Changing a minibinder against Ezakiella ribosome-binding factor A

Target, ribosome-binding factor A from Ezakiella (possibly one domain of it): MDRRRQERINAEIKKVIAGALRDMKDPNVSSLTSVTEVSITNDLSFCDVKFSILGNNKEKNKIIETLKNAEGYFKTKIAKSISIRQVPELRIMLDDSIEYADHINSILKTLNIKHNDDNPLDEIEDYSNGEKYQNDDDFGRE

Starting minibinder: SNYERRITKLLILIAEHLIHLAKKFRKRIAEKGGEEMSEEEKKLKKSFKKSYKLLEKKAKEVDSKELRKKVKKLKKLLQ

A model of the two together, with the target as the first chain:
Amino acid sequence: MDRRRQERINAEIKKVIAGALRDMKDPNVSSLTSVTEVSITNDLSFCDVKFSILGNNKEKNKIIETLKNAEGYFKTKIAKSISIRQVPELRIMLDDSIEYADHINSILKTLNIKHNDDNPLDEIEDYSNGEKYQNDDDFGRE
Amino acid sequence: SNYERRITKLLILIAEHLIHLAKKFRKRIAEKGGEEMSEEEKKLKKSFKKSYKLLEKKAKEVDSKELRKKVKKLKKLLQ
Repeated sequence: MDRRRQERINAEIKKVIAGALRDMKDPNVSSLTSVTEVSITNDLSFCDVKFSILGNNKEKNKIIETLKNAEGYFKTKIAKSISIRQVPELRIMLDDSIEYADHINSILKTLNIKHNDDNPLDEIEDYSNGEKYQNDDDFGRE
Repeated sequence: SNYERRITKLLILIAEHLIHLAKKFRKRIAEKGGEEMSEEEKKLKKSFKKSYKLLEKKAKEVDSKELRKKVKKLKKLLQ
């Protein structure tokens, strides 16, 4: 009933935001940032918008705040371009997919399947407070 | 052993998460209708391929039909 309409609206909003992004004056925003996902709620009250940003954490945090501060700009573009009963509030978020994949790569590189070590989790976790599970037989208990 | 069983379960979980993400990525590329991938998309695909190759290597070290099946699925999604 509304799933196909929702998907069409999502695709149209994504297209509008992508165009608006390219039109922004900040070259770091327009060249390093991609809109990756758009998801509107059934009642049109909210729209989740995810951006992927190339850069270090400091650069990404600066750009995501710029995008959040530009919500009105994006809403104006949506209102002019798409025939919907109301313009949703935008919930602008960072897409961390690249960082997630890199984190998984790190885990897989350090994982030893044939190791005699009974603590495989030590290769994934660091000592957080100087305590380990030394009293619990070091976690190789099965 | 229990250690090997625990590691195998972790690898299967990782494979399932990567398959889910690869499906989302593939849908995103398909929606572009043949448009060239952006630099961000190229980097994401490269990171997934690294994960796949590492996972494939680890899968050869365990005796798990389920894991090998999921690694093969992930390979197809990333082609």

All structures and binding outcomes here are computer predictions, and none was measured.

Round 1. E40->L was predicted to weaken binding sharply relative to the starting design, which remained the parent. In the binder's second helix, E40 had hydrogen-bonded to the target's strand residue S52 and packed against S52 and L54. With leucine, no reliable complex could be modelled. Leucine offers packing but no side-chain hydrogen bond, so that polar link probably helped fix the binder in place.

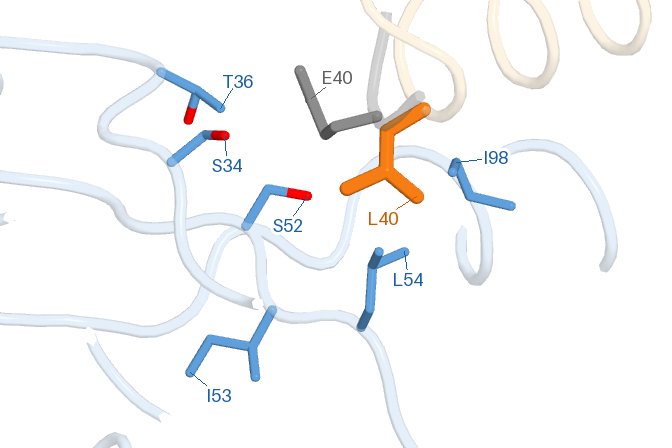
E40->L near target S34, S52, L54 and I98, with the old side chain gray, the new one orange and target residues blue. Dashes in these pictures mark polar contacts in a single prediction; the description keeps to bonds found in a majority of the models.

Round 2. Together, L44->H, S47->K and E61->K greatly weakened predicted binding and were dropped. In the parent's second helix, L44 rested on target S97 and I98, S47 hydrogen-bonded to target D102, and E61 lay against target I113. Lysine might seem a natural partner for D102, but it is much longer than serine. The variant had no dependable placement, and this round alone could not assign the blame.

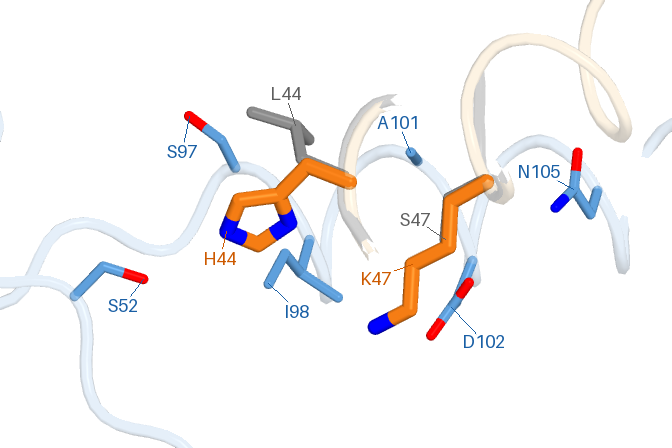
S47->K and L44->H overlaid on the parent's pose, near target S97, I98, D102 and N105.

Round 3. The set L21->Q, S51->A and E61->R was predicted to weaken binding, so the parent stayed. In the first helix, L21 had packed on target Y100, whereas glutamine only grazed target S97. Alanine at 51 kept the backbone hydrogen bond to target N105 but lacked the hydroxyl for serine's side-chain bond. R61 still lay on target I113. The binder shifted, and its I7 and L11 left target L111. Any of these losses could have contributed.

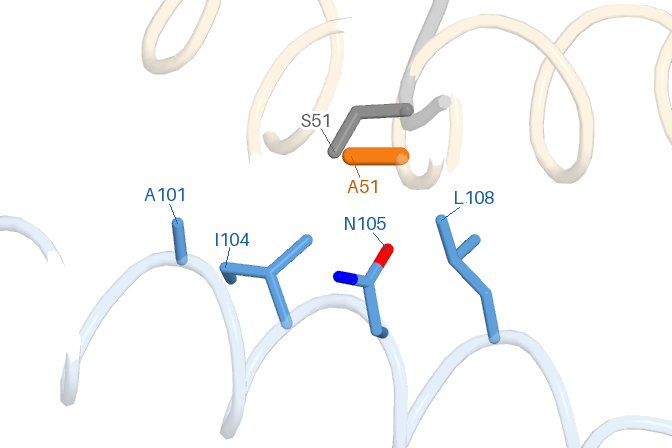
S51->A with target A101, I104, N105 and L108.

Round 4. Predicted binding fell steeply with S38->N, E39->T and K50->T, and none was kept. The binder's loop residue S38 had only brushed target S34, and E39, at the start of the second helix, had only brushed target L54. Binder K50 had packed on target N105. The variant could not be placed with any certainty. Threonine is short and tends to disfavor helices, so lost reach or a less stable helix may have been involved.

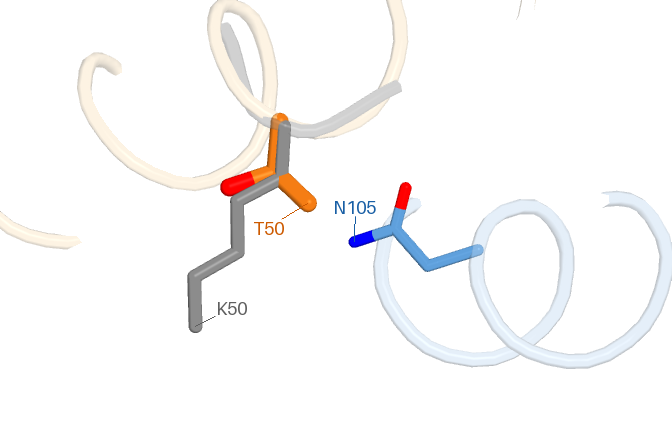
K50->T overlaid on the parent's pose, beside target N105.

Round 5. Combining Y3->D, R28->K and V62->I gave much weaker predicted binding, leaving the parent in place. Near the binder's N-terminus, Y3 had hydrogen-bonded to the backbone of target N112 and packed on target P120. Binder R28 had rested on target T36, and the loop residue V62 on target I113. No trustworthy pose remained. Replacing an aromatic ring with a short acid was the most drastic change chemically, but it was not tested alone.

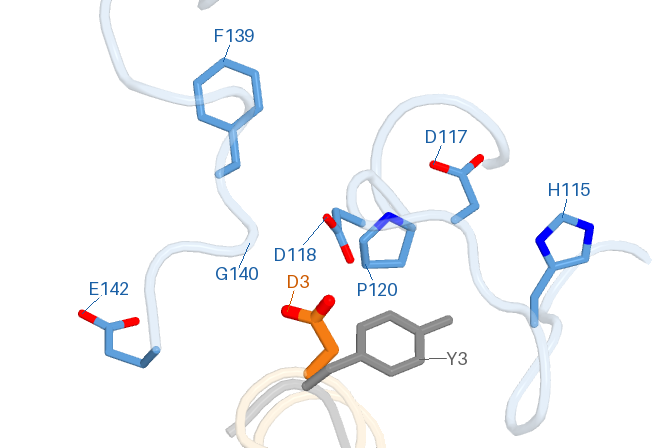
Y3->D overlaid on the parent's pose, near target H115, D117, D118 and P120.

Round 6. L11->Y, E31->Q and L54->E were predicted to weaken binding severely and were discarded. Binder L11 had packed on target L111, E31 had lightly touched target K14, and binder L54 had lain across N105, L108 and K109 of a target helix. The variant had no well-defined pose. Tyrosine may have been too bulky at 11, or a charge unwelcome beside L108, despite the neighboring lysine.

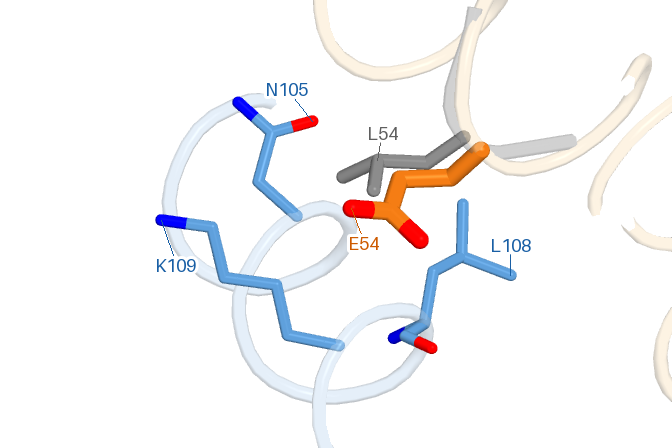
L54->E overlaid on the parent's pose, with target N105, L108 and K109.

Round 7. With N2->D, F48->Y and K58->Y, predicted binding weakened, and the parent was retained. Position 2 had no lasting contact either way, and Y48 packed on target A101 as phenylalanine had. Y58 stayed on target I113, added packing on L108, and hydrogen-bonded to the backbone of L108 instead of L111. As the pose moved, binder S47 gained bonds to the backbone of target A101 and D102. However, binder L11 left target L111, E40 stopped packing on target S52, and S51 lost its backbone bond to target N105. The gains apparently did not repay the losses.

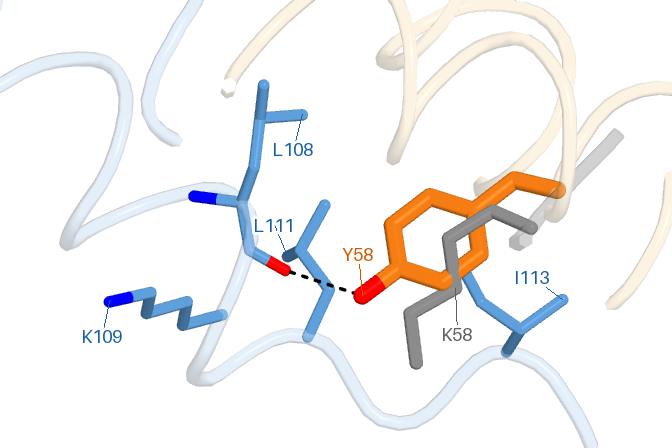
K58->Y with target L108, K109, L111 and I113.

Round 8. R6->L left predicted binding essentially unchanged and was not adopted. This first-helix arginine had only skimmed target L121, and leucine found no steady partner. A salt bridge appeared elsewhere, between binder K27 and target E7, without a clear benefit. Position 6 seemed too peripheral for added hydrophobicity to help.

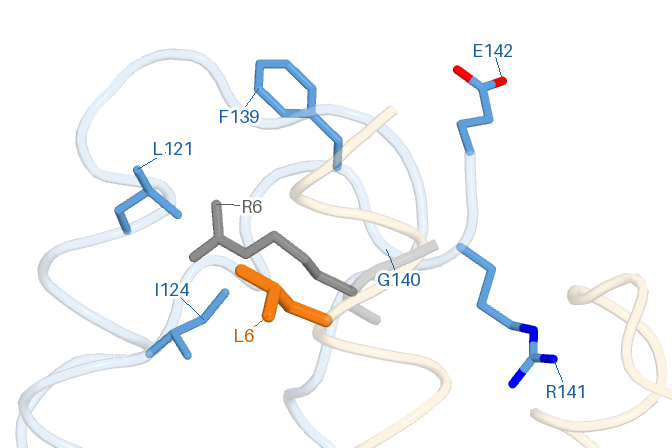
R6->L with target L121, I124 and F139 through E142.

Round 9. On its own, N2->H was predicted to weaken binding, and the parent stayed. Neither residue held a persistent contact with the target, so the contacts did not explain the result. Asparagine can help cap the start of a helix, but such a role here was only a guess.

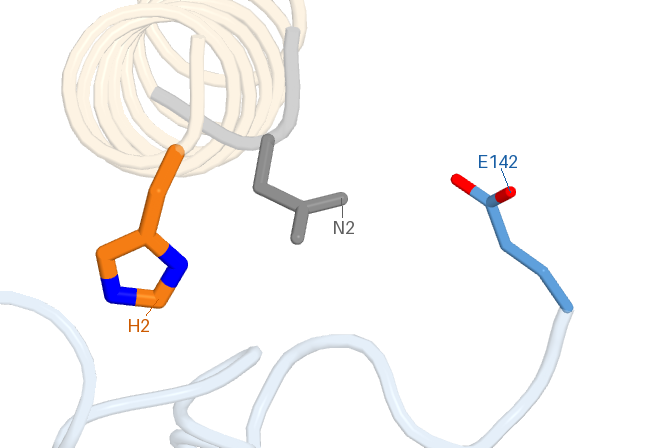
N2->H with target E142.

Round 10. I7->F, K24->E and E40->D brought a large loss in predicted binding and were set aside. Binder I7 had packed on target L111 and I113, while K24 formed a salt bridge with target E37, though it also sat near target K50. The variant gave no credible pose. Phenylalanine added bulk, E24 would face an acid of like charge, and D40 might fall short of the target S52 that E40 had bonded to. These explanations could not be separated.

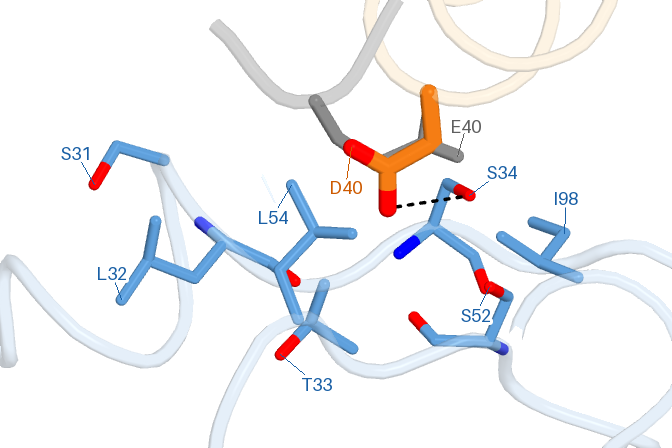
E40->D with target S34, S52, L54 and I98.

Round 11. Tested alone, L44->H was predicted to weaken binding drastically and was rejected. Leucine's packing on target S97 and I98 gave way to a complex that could not be reliably modelled. This change was therefore enough to produce a loss like that of round 2, though the accompanying lysines were not thereby shown to be harmless. The spot probably needed an aliphatic side chain rather than a flat, polar ring.

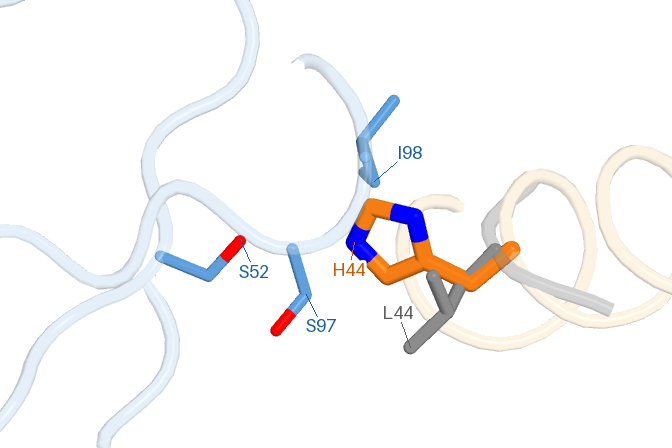
L44->H overlaid on the parent's pose, with target S52, S97 and I98.

Round 12. D63->G was predicted to strengthen binding, and this variant became the parent. Position 63, in the loop after the second helix, had no steady target contact before or after. The pose shifted, and binder K58 gained a hydrogen bond to the backbone of target L108, while I7 lost target I113 and L10 lost target L111. Glycine allows backbone angles that other residues resist, so it may have let the neighboring helix settle differently.

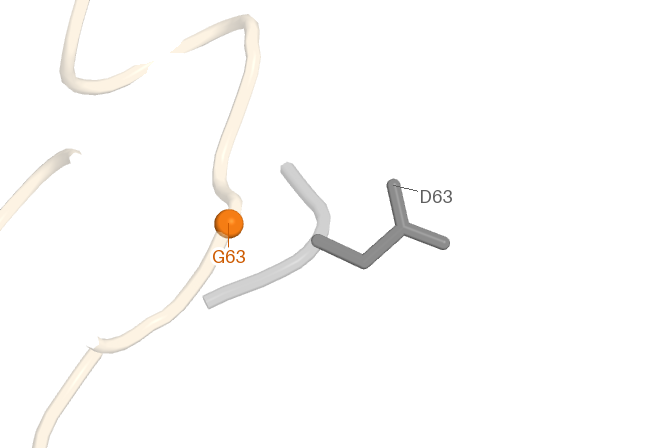
D63->G, with no target residue close enough to be drawn.

Round 13. Against the new parent, E61->Q weakened predicted binding and was not kept. Both side chains packed on target I113. The binder shifted, gaining packing of L10 on target L111, I14 on L108 and L18 on I104, while H17 stopped packing on target Y100. The contacts gave no clear reason for the decline. Lysine and arginine at 61 had also appeared in losing sets, consistent with a preference for the negative charge.

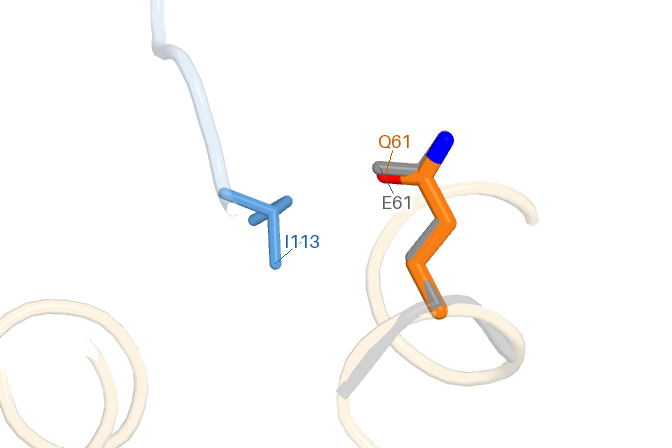
E61->Q beside target I113, with the old binder overlaid on the new pose.

Round 14. F48->L, L54->Q and K72->R together strengthened predicted binding, and all were carried into the next parent. L48 only grazed target A101, where phenylalanine had packed. Q54 kept the packing on target L108 and K109 but left N105. Position 72, in the third helix, had no steady contact either way. The shifted pose brought binder I7 onto target I113, L10 onto L111 and I14 onto L108, while S47 and S51 gave up some hydrogen bonding to target N105. Better seating of the first helix may have driven the gain, but no single change could be credited.

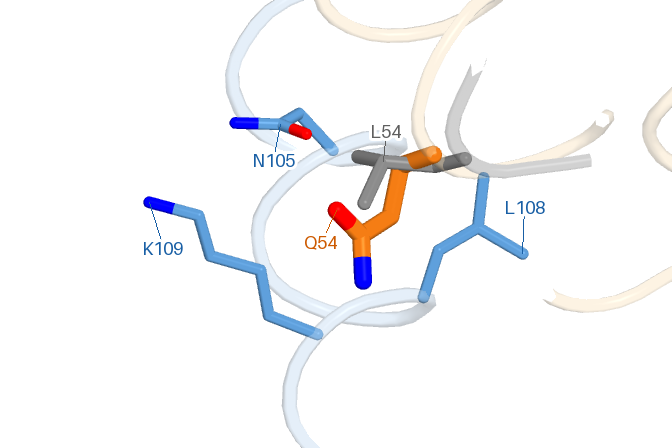
L54->Q with target N105, L108 and K109.

Round 15. A large drop in predicted binding followed S51->Y, so serine stayed. In the parent, S51 hydrogen-bonded to the backbone of target A101 and N105 and packed on N105. With tyrosine, no convincing pose emerged. A side chain so close to the target's backbone probably had no room to grow. Alanine, in the losing set of round 3, had at least allowed a defined complex.

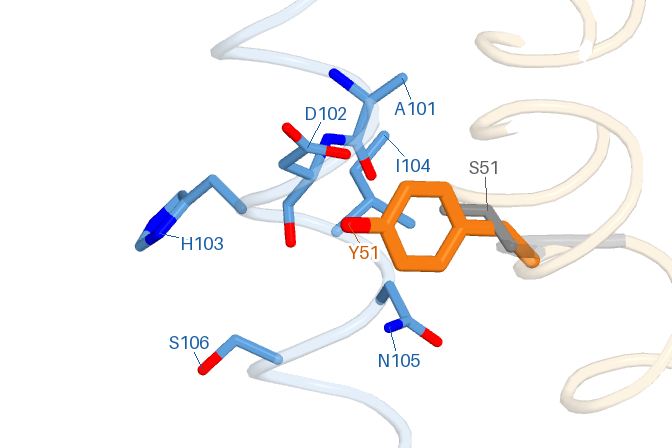
S51->Y overlaid on the parent's pose, with target A101 through S106.

Round 16. Q54->M was predicted to weaken binding and was discarded. Methionine packed on target L108 and K109 just as glutamine had. Binder K50 now packed on target N105 but also came near the like-charged K109. That repulsion may have cost something, or a neutral amide may have suited this partly polar spot better. The result fitted the earlier leucine and glutamate variants, although those comparisons involved other changes.

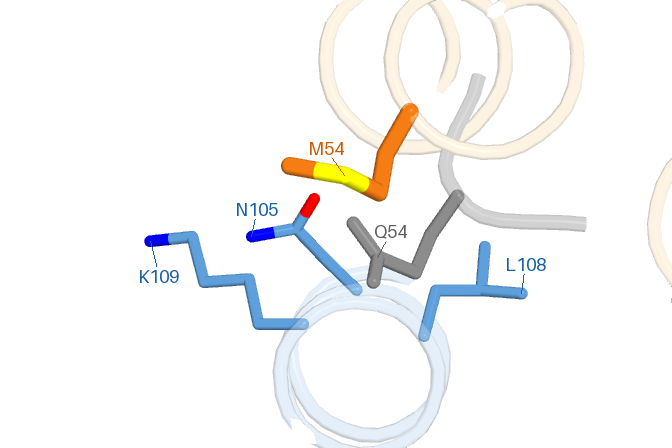
Q54->M with target N105, L108 and K109.

Round 17. E4->R made no appreciable difference to predicted binding, and the parent was kept. In the first helix, E4 had only brushed target I113 and K114, and arginine made no lasting contact. The pose shifted and binder Y3 stopped packing on target H115, suggesting that neither this contact nor the charge at 4 mattered much.

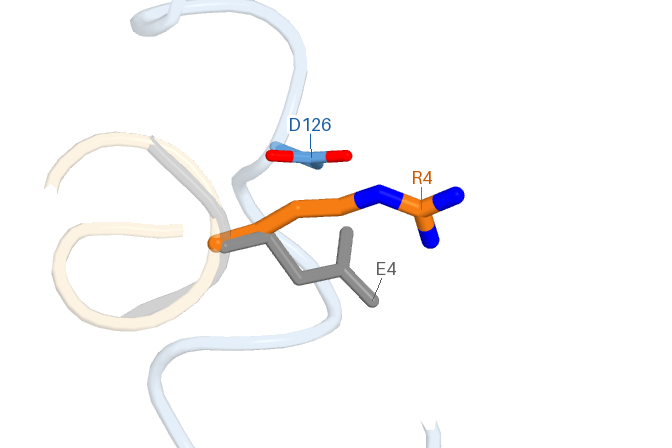
E4->R near target D126, with the old binder overlaid on the new pose.

The best design overall came from round 14 and carried F48->L, L54->Q, D63->G and K72->R. It was predicted to bind far more strongly than the starting design, with a confidently modelled interface.

Final minibinder: SNYERRITKLLILIAEHLIHLAKKFRKRIAEKGGEEMSEEEKKLKKSLKKSYKQLEKKAKEVGSKELRKKVRKLKKLLQ

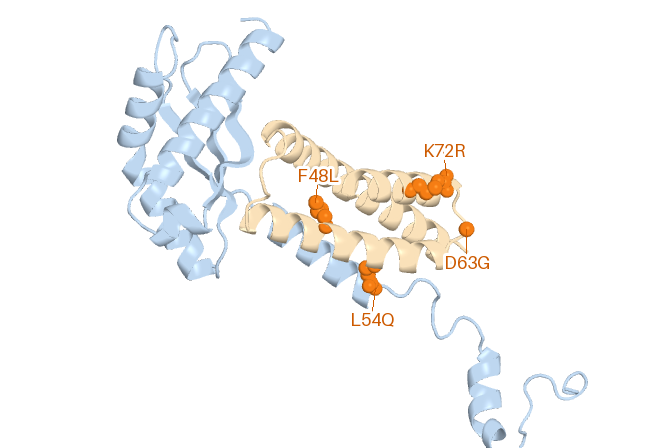
The final complex, with the target pale blue, the binder pale orange and side chains that differ from the start shown as orange spheres.

The predictions favored a binder that laid two helices along the target's stretch from S97 to I113. Aliphatic side chains covered its hydrophobic residues: binder I7, L10 and L11 on target L111, I14 and L55 on L108, L18 on I104, and L21 on Y100. These were supported by the modelled contacts rather than by single changes. Direct evidence was strongest for leucine at 44, against target S97 and I98.

Among polar positions, the predictions favored glutamate at 40 to bond with target S52, a small serine at 51 against the backbone of target A101 and N105, glutamine over methionine at 54, and glutamate over glutamine at 61. The final model also paired binder K24 with target E37, E31 with K14, S47 with D102 and H17 with Y100, while Y3 and K58 bonded to the target's backbone. Away from the contacts, glycine was favored at 63 and asparagine over histidine at 2.

The changes most clearly disfavored were leucine in place of the hydrogen-bonding acid at 40, a polar ring at 44 and a bulky ring at 51. The changes tried at peripheral positions 4 and 6 offered no predicted gain.